Reading a Nanobody Interface on LolA, One Swap at a Time

The surface covered here is a patch where exposed strands meet loops: a prominent tryptophan sits among greasy side chains, with positively charged arginines and polar residues around them. It belongs to LolA, the outer membrane lipoprotein carrier protein, from an unclassified member of the Halobacteriales. The binder is a nanobody of 115 residues. All structures and all effects on binding described here come from computer prediction, not from laboratory tests.

Target sequence: MSGASVTDTDTLLDAHAAAIQGRSYTLTVDVRTGSERSRRVLRVETPRRYLQRDTLAEPWGSATQFADGERLYIRTDYGSTVEYGSIESVNPPRSQTVQLSRAFLRLDEVRVAETRVDGDAAYELTGQYPVHPAVDTMENVTLRAVVEPDGFIRSLNISYARRSDSVRTNITRSFVYTGVDATTVERPAWVDREFNDTGERP

Starting binder sequence: QVQLVESGGGLVQAGGSLRLSCAASGFTDNPLLMAWYRQAPGKEREWVAAIFALIGSKKYADSVKGRFTISRDNAKNTVYLQMNSLKPEDTAVYYCYVNNDEFYWGQGTQVTVSA

Modelled complex:
Amino acid sequence: MSGASVTDTDTLLDAHAAAIQGRSYTLTVDVRTGSERSRRVLRVETPRRYLQRDTLAEPWGSATQFADGERLYIRTDYGSTVEYGSIESVNPPRSQTVQLSRAFLRLDEVRVAETRVDGDAAYELTGQYPVHPAVDTMENVTLRAVVEPDGFIRSLNISYARRSDSVRTNITRSFVYTGVDATTVERPAWVDREFNDTGERP
Amino acid sequence: QVQLVESGGGLVQAGGSLRLSCAASGFTDNPLLMAWYRQAPGKEREWVAAIFALIGSKKYADSVKGRFTISRDNAKNTVYLQMNSLKPEDTAVYYCYVNNDEFYWGQGTQVTVSA
């Protein structure tokens, strides 16, 4: 990856999409807003077979989605109650990694350094913006990304403060891919417990 | 790019009704949770109603049960809050909220209920 290719964020994002296409992976997304936290762990075997676990901000509990290739099974845990459902329609999993990268990887302002991840060549991109150029309420932006030579954005870590009137809230946002070509998805026990052979609730 | 656009606020007399709308765009398919919060002057922001988008489960704060109804139009990716039998204590700025792989807030819409 040359300095010229790093200065075109859309080219990088196209390369990222190509690099991950058709592969299995685990994607962990973490967001902290002040004292609140939300976390997603998405395990993808194929675009139609995946397991997504979300820990939502208080008071909303957690949600789990399992796609088996034909149906999407859902478990929502509100703390004192648990609800189940299914839908006979499976969309490929989507994440905000592209949108987040486009918003924060301002390639004309990042430093690029060579590094290694697990013995393989990679690039570490770092940036710092006193104010985000497109959103003036985002202040003291710092970011760090690890990008592989084919353009795969392996991880992105971002911190900033968001100003709203007289209140500043510290935000951290990150994603990391692991288990590429090594992730499998196991059918959760609650699916067989809670649903009949046709995927419906008895 | 995520956008939440609220509408439907206004001034209404006690006992009246209003319908709030929040059009959501730019999300991954099937956001997990869409909700309404409200904040009265000098008070903390509090949740009012929520809908879990995939299975349609609904949750209401005790103060609004039986009077408010949350609903969603999946085709438009829009969430609604039907507010009936409004009381002066319902006066607040109402915020649309989405929790998915991150948190999103609308800018708010004012609801004022006069005696």

Residues are numbered sequentially along each chain, so the binder numbers follow no antibody scheme. In the starting model, target W60 is the hub, touched by binder L33, Y37, W47, A50 and F52. Binder L54 and I55 lie on target I74, and binder S57 hydrogen-bonds to target Y78 and E83. In CDR3, binder E102 forms a salt bridge with target R173, while F103 spreads over a mixed strand edge. Each mutant below is compared with the current lead, which changes only when a mutant is predicted to do better.

1. How does D101Y affect the way the binder recognises the target? D101, in CDR3, lies against target R40 and Q96 in the starting design. Result: predicted recognition looks essentially the same, so the starting design remains the current lead. Y101 touches target V31, S38, R40 and D54 and hydrogen-bonds to R40 and D54, but binder F103 loses R37 and S38. The new contacts and the lost ones may roughly cancel.

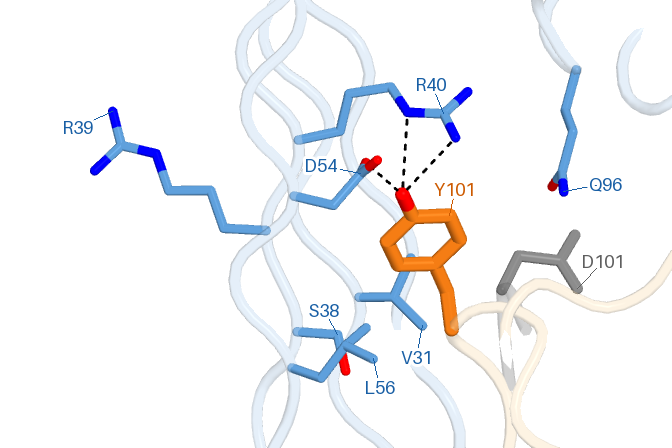
Close-up of D101Y, with the old side chain gray, the new one orange, and target residues including V31, S38, R40, D54 and Q96 blue. Dashes in these pictures mark polar contacts in a single prediction; the text counts only contacts that most of the models share.

2. Gain, loss or neutral: how would you label F103S? F103, in CDR3, lies across target V31, T33, E36, R37, S38 and A57. Result: a predicted gain, and F103S becomes the current lead. S103 keeps just a hydrogen bond to target E36. Elsewhere, binder D29 now forms a salt bridge with target R40, and the backbone of binder D101 hydrogen-bonds to target S38. A smaller side chain probably suits this partly polar edge.

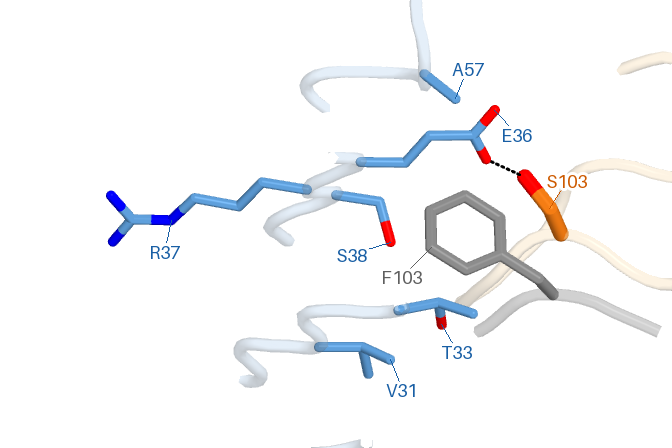
Close-up of F103S beside target residues V31, T33, E36, R37, S38 and A57.

3. Relative to the current lead, would N99F/S103V be expected to raise or lower binding? Both positions are in CDR3: N99 lies on target L56, and S103 hydrogen-bonds to target E36. Result: neither; binding is predicted to stay about level, and the lead is kept. F99 covers target S38, D54 and L56, while V103 only grazes T33 and S38. The salt bridge from binder D29 to target R40 disappears. Added greasy contact may be offsetting lost polar contact.

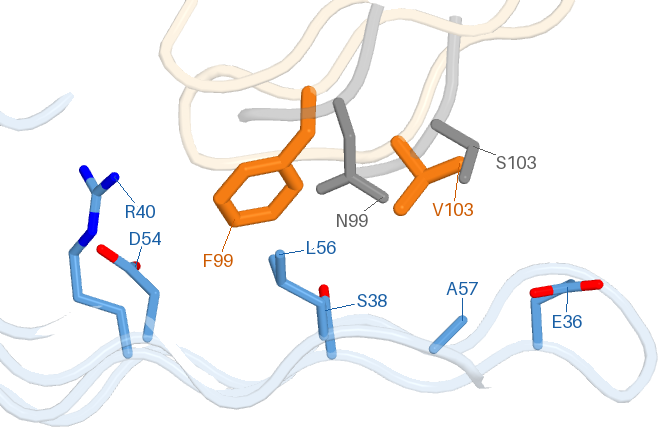
Close-up of N99F/S103V beside target residues E36, S38, R40, D54, L56 and A57.

4. Is L54F/K59R/Y97R/S103V predicted to gain or lose affinity? In CDR2, L54 touches target Q65 and I74, and K59 touches Y78. In CDR3, Y97 lies on target W60 and S103 hydrogen-bonds to E36. Result: it loses affinity by a wide margin in the prediction, and the lead is unchanged. F54 keeps Q65 but not I74. R59 still touches Y78 and hydrogen-bonds to the backbone of P59, R97 forms a salt bridge with E36, and V103 touches T33. Losing greasy contact with I74 and W60 is a plausible cost, but the four swaps can't be separated.

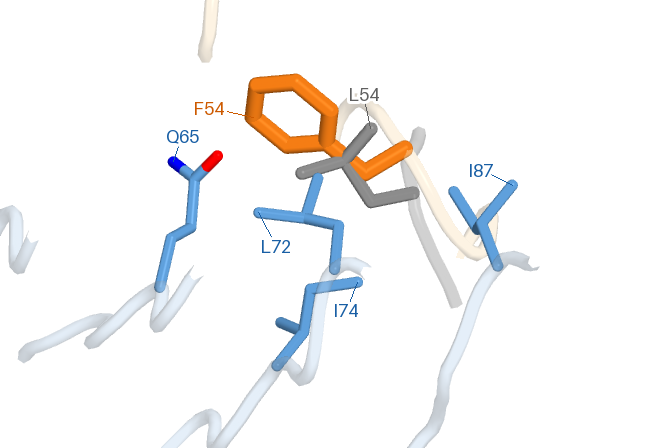
Close-up of L54F beside target residues Q65, L72, I74 and I87.

5. What is predicted to happen to binding with I55L/S103V? I55, in CDR2, lies on target I74 and E83, and S103 hydrogen-bonds to E36. Result: it is predicted to go up, and this mutant becomes the current lead. L55 touches target I74, T76, E83 and Y84. V103 touches T33 and E36, and its backbone hydrogen-bonds to T33 and R162. Binder D29 now pairs with target R94 instead of R40. The wider greasy contact of L55 may help, though the swaps are not tested apart.

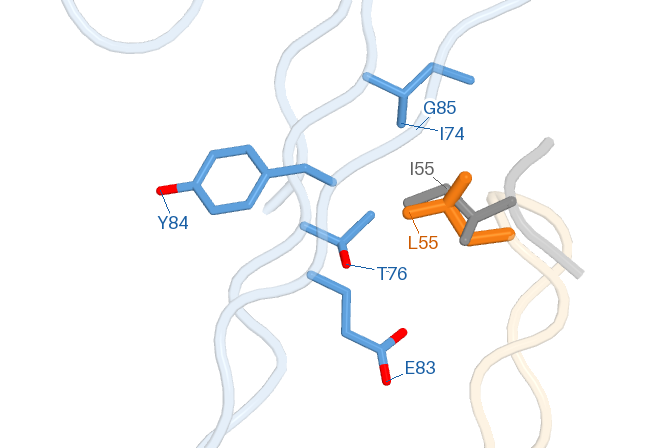
Close-up of I55L beside target residues I74, T76, E83, Y84 and G85.

6. How does D29S affect recognition of the target? D29, in CDR1, touches target R94 and forms a salt bridge with it. Result: recognition is predicted to be essentially unchanged, so the lead stays. S29 merely grazes target Q96, and binder L33 loses its contact with L56. The contacts do not explain why giving up a salt bridge costs so little.

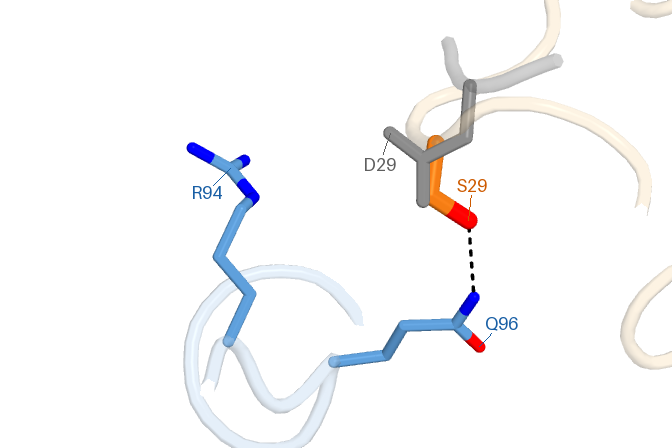
Close-up of D29S beside target residues R94 and Q96.

7. Gain, loss or neutral for A35I/L54Y/L55M/E102L? A35, in CDR1, lies on target W60. In CDR2, L54 touches Q65, I74 and T76, and L55 touches I74, T76, E83 and Y84. In CDR3, E102 forms salt bridges with R162 and R173 and hydrogen-bonds to Y160. Result: a large predicted loss; the lead stands. The whole pose shifts. I35 keeps W60, Y54 hydrogen-bonds to Q65, M55 keeps I74 and Y84, and L102 touches only Q96 and L100. Uncharged leucine cannot replace the salt bridges, which may be part of the cost.

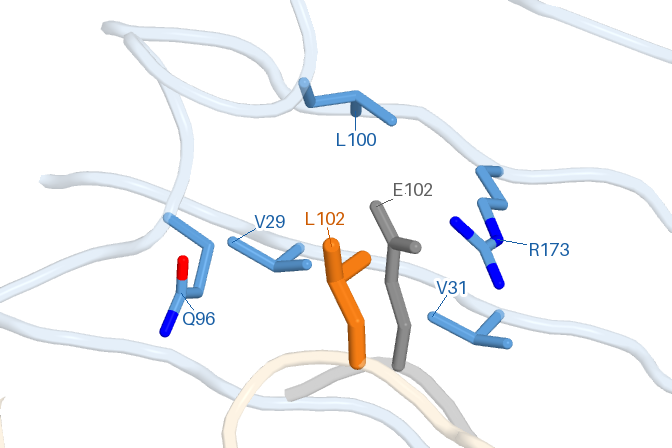
Close-up of E102L beside target residues V29, V31, Q96, L100 and R173.

8. Would T28E/D29S/N30D/N99Q be expected to raise or lower binding relative to the current lead? In CDR1, T28 grazes target R94, D29 forms a salt bridge with it, and N30 has no steady target contact. In CDR3, the N99 side chain hydrogen-bonds to the backbone of A57. Result: raise it, by prediction, and this mutant becomes the current lead. E28 touches target Q96 and Q99, and its backbone hydrogen-bonds to R94 and Q96. S29 hydrogen-bonds to R40 and to the backbone of R94. Q99 keeps the A57 bond and touches L56; D30 still has no steady contact. This fuller polar network may explain the gain, but no single swap can be credited.

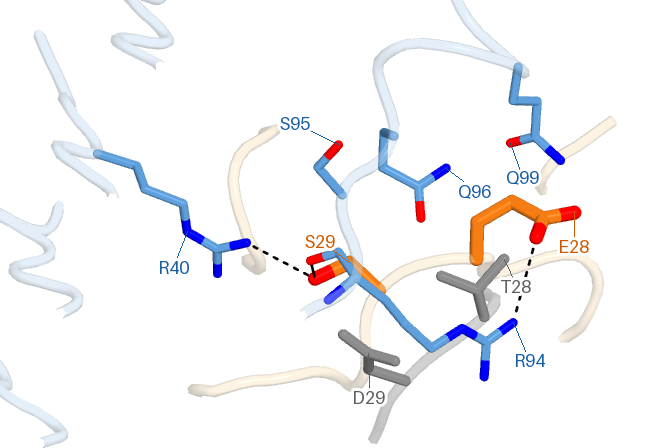
Close-up of T28E/D29S beside target residues R40, R94, S95, Q96 and Q99.

9. Is A35P predicted to gain or lose affinity? A35, in CDR1, just grazes target W60. Result: neither; predicted affinity is about the same, and the lead is kept. P35 makes fuller contact with W60, but binder Y37 loses its own contact there. One greasy contact may simply be traded for another.

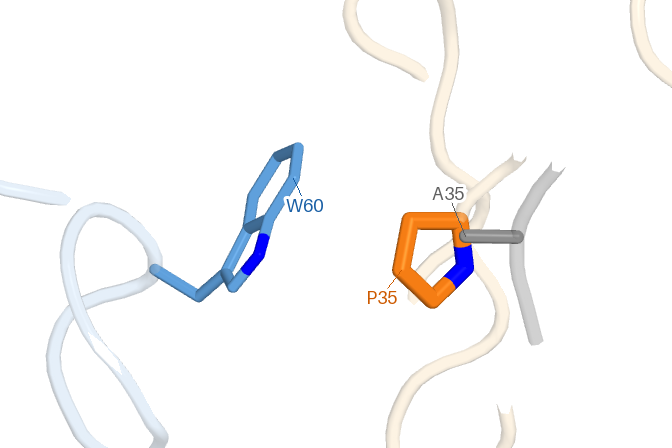
Close-up of A35P beside target residue W60.

10. What is predicted to happen to binding with S29K? S29 hydrogen-bonds to target R40 and to the backbone of R94, and also touches S95 and Q96. Result: it is predicted to go down, so the lead stays. K29 sits near R40, and binder N100 loses its contacts with target Q96. Two positive charges close together probably repel.

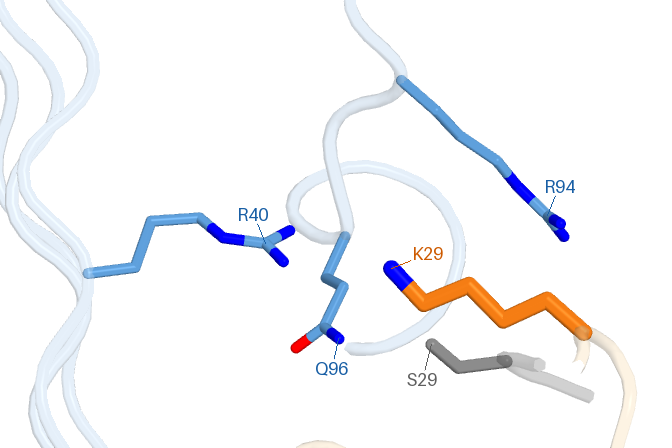
Close-up of S29K beside target residues R40, R94 and Q96.

11. How does S29E, the opposite charge at the same position, affect recognition? The swap again replaces the serine that bonds to target R40 and the backbone of R94. Result: recognition is predicted to suffer, and the lead is unchanged. E29 does form a salt bridge with R40, but binder N100 again loses target Q96, as does the backbone of E28. The larger side chain may disturb its neighbours more than the new charge pair repays.

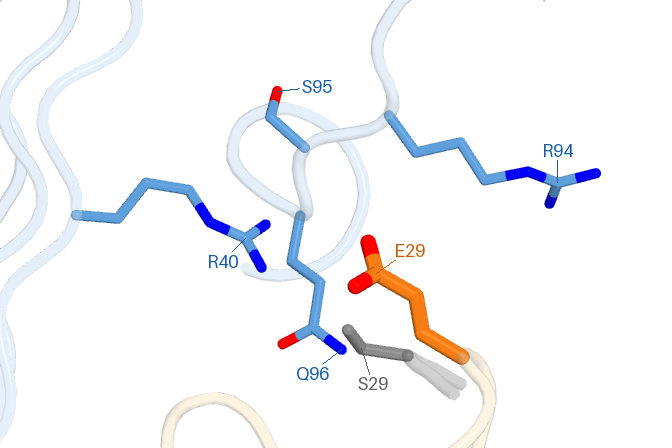
Close-up of S29E beside target residues R40, R94, S95 and Q96.

12. Gain, loss or neutral for G26F/E28G/L54N/E102M? In CDR1, the backbone of G26 hydrogen-bonds to target Q99, and E28 touches Q96 and Q99. L54 lies on Q65 and I74, and E102 forms a salt bridge with R173. Result: a predicted loss; the lead stands. F26 grazes Q96, G28 bonds to S95 through backbone alone, N54 keeps only I74, and M102 touches V29, Q96 and L100. Losing the charge at 102 and greasy surface at 54 may both contribute.

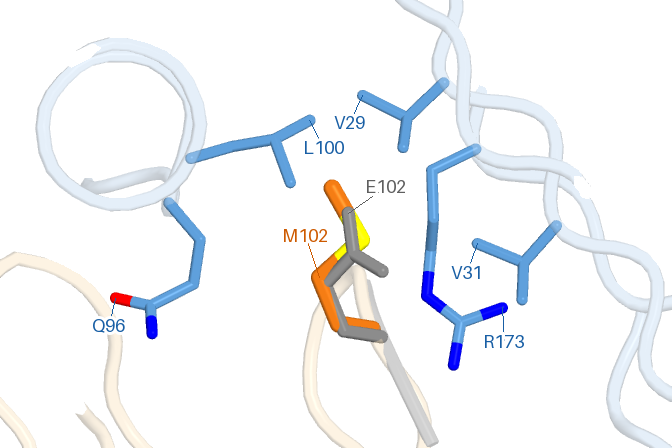
Close-up of E102M beside target residues V29, V31, Q96, L100 and R173.

13. Would Q99Y be expected to raise or lower binding? Q99, in CDR3, touches target L56 and hydrogen-bonds to the backbone of A57. Result: lower it, by prediction, so the lead is kept. Y99 touches target S38, D54 and L56 and hydrogen-bonds to D54, yet binder S29 loses its bonds to R40 and the backbone of R94. The bulkier side chain may unsettle that network.

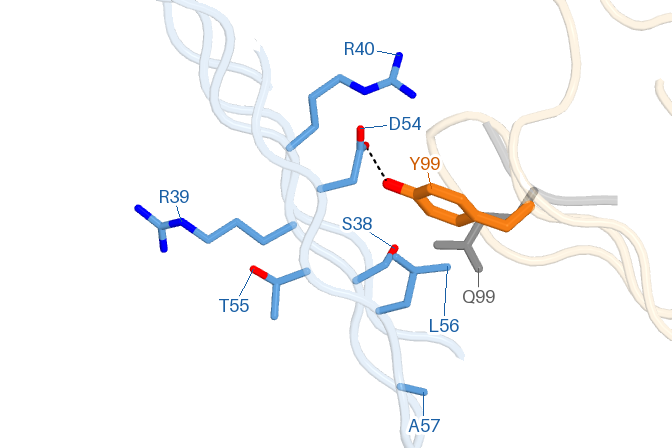
Close-up of Q99Y beside target residues S38, R39, R40, D54, T55, L56 and A57.

14. Is L55K/S57Y/Y97Q/D101N predicted to gain or lose affinity? In CDR2, L55 touches target I74, E83 and Y84, and S57 hydrogen-bonds to Y78 and E83. In CDR3, Y97 grazes A57 and W60, and D101 forms a salt bridge with R40. Result: it loses affinity heavily in the prediction, and the lead stays. K55 touches E83 but not I74, Y57 touches Y78 and T81, Q97 hydrogen-bonds to W60, and N101 keeps only a backbone bond to S38. Neutral asparagine cannot form the salt bridge to R40, a likely part of the loss.

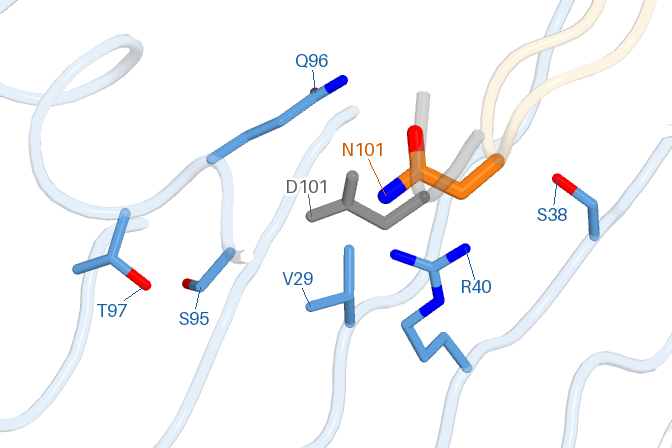
Close-up of D101N beside target residues V29, S38, R40, S95, Q96 and T97.

15. What is predicted to happen to binding with F27Y/N100G? F27, in CDR1, grazes target R94 and Q96; N100, in CDR3, touches Q96 and hydrogen-bonds to it. Result: it is predicted to go down, leaving the lead in place. Neither Y27 nor G100 has a steady target contact, and binder S29 loses R40. Glycine has no side chain to bond with Q96, which may matter here.

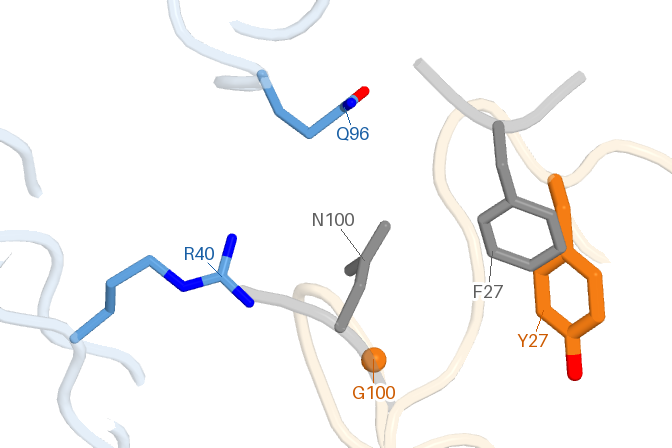
Close-up of F27Y/N100G beside target residues R40 and Q96.

16. How does F27V/L54A/Y97D/N100D affect recognition? F27 grazes target R94 and Q96, L54 lies on Q65 and I74, Y97 grazes A57 and W60, and N100 hydrogen-bonds to Q96. Result: recognition is predicted to suffer badly, and the lead is unchanged. The pose shifts. V27 and D97 have no steady contact, A54 keeps only I74, and D100 forms a salt bridge with R40. The shrunken greasy contact at 54 may weigh more than that new charge pair.

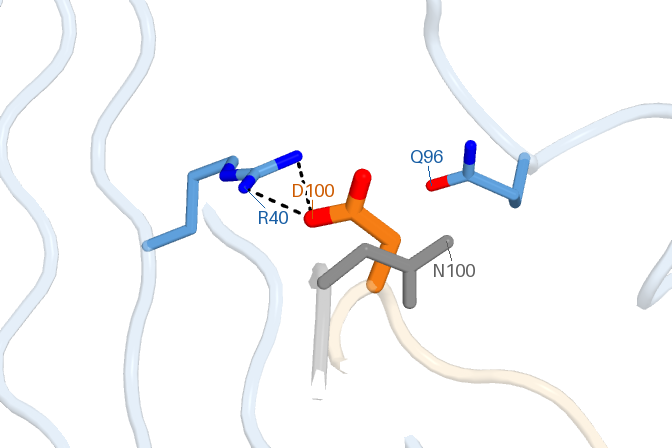
Close-up of N100D beside target residues R40 and Q96.

17. Gain, loss or neutral for S29H/L33W/K59Y/N100Q? S29 bonds to target R40 and the backbone of R94, L33 lies on W60, K59 grazes Y78, and N100 hydrogen-bonds to Q96. Result: a large predicted loss; the lead stands. H29 touches only R94, W33 covers L56 and W60, Y59 hydrogen-bonds to T76 and E83, and Q100 still bonds to Q96. Binder F52, however, loses W60 and Y78. The added bulk may push F52 aside.

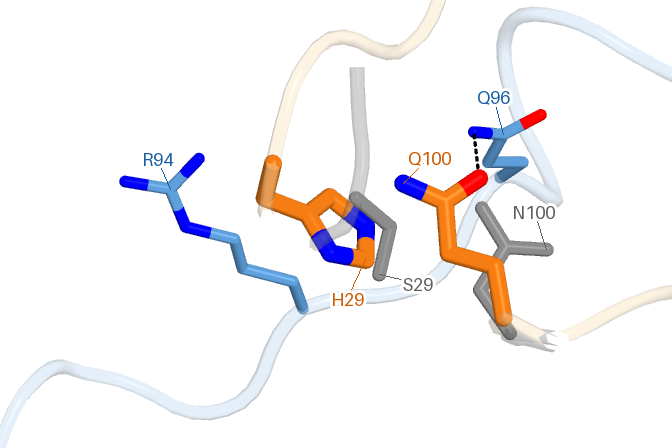
Close-up of S29H/N100Q beside target residues R94 and Q96.

The overall best is the mutant from paragraph 8. It carries T28E/D29S/N30D/I55L/N99Q/F103V relative to the start and is predicted to bind far better.

Final binder sequence: QVQLVESGGGLVQAGGSLRLSCAASGFESDPLLMAWYRQAPGKEREWVAAIFALLGSKKYADSVKGRFTISRDNAKNTVYLQMNSLKPEDTAVYYCYVQNDEVYWGQGTQVTVSA

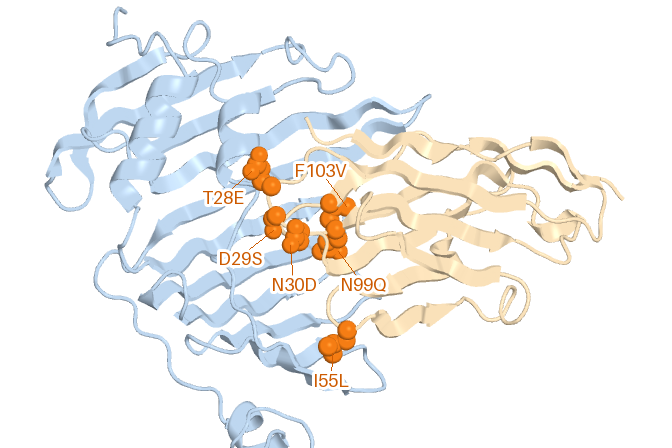
The whole final complex, target pale blue and binder pale orange, with the side chains that differ from the start as orange spheres.

What this target wants from a binder, as far as the predictions go, is a greasy centre with a precise polar rim. Around target W60, they favor keeping L33, Y37, W47, A50 and F52. Beside I74, they favor leucine at 54 and 55; every replacement of those leucines came in a losing combination, so the individual costs remain uncertain.

Near target R40, R94 and Q96, a small polar serine at 29 is favored over lysine or glutamate, each tested alone, although D29S by itself was neutral. Glutamine at 99 is favored over tyrosine. Acidic residues at 101 and 102 suit the arginines, though D101Y was neutral in the starting design and the losses at 102 came in combinations. Asparagine at 100 looks worth keeping, with the same caution.

At 103, a smaller side chain than phenylalanine is favored: serine gained alone, while valine appeared in gaining, neutral and losing mutants. Above all, the predictions favor avoiding added bulk or charge for one new contact if it disturbs the neighbours; S29E and Q99Y both gained a bond and were still predicted to bind worse.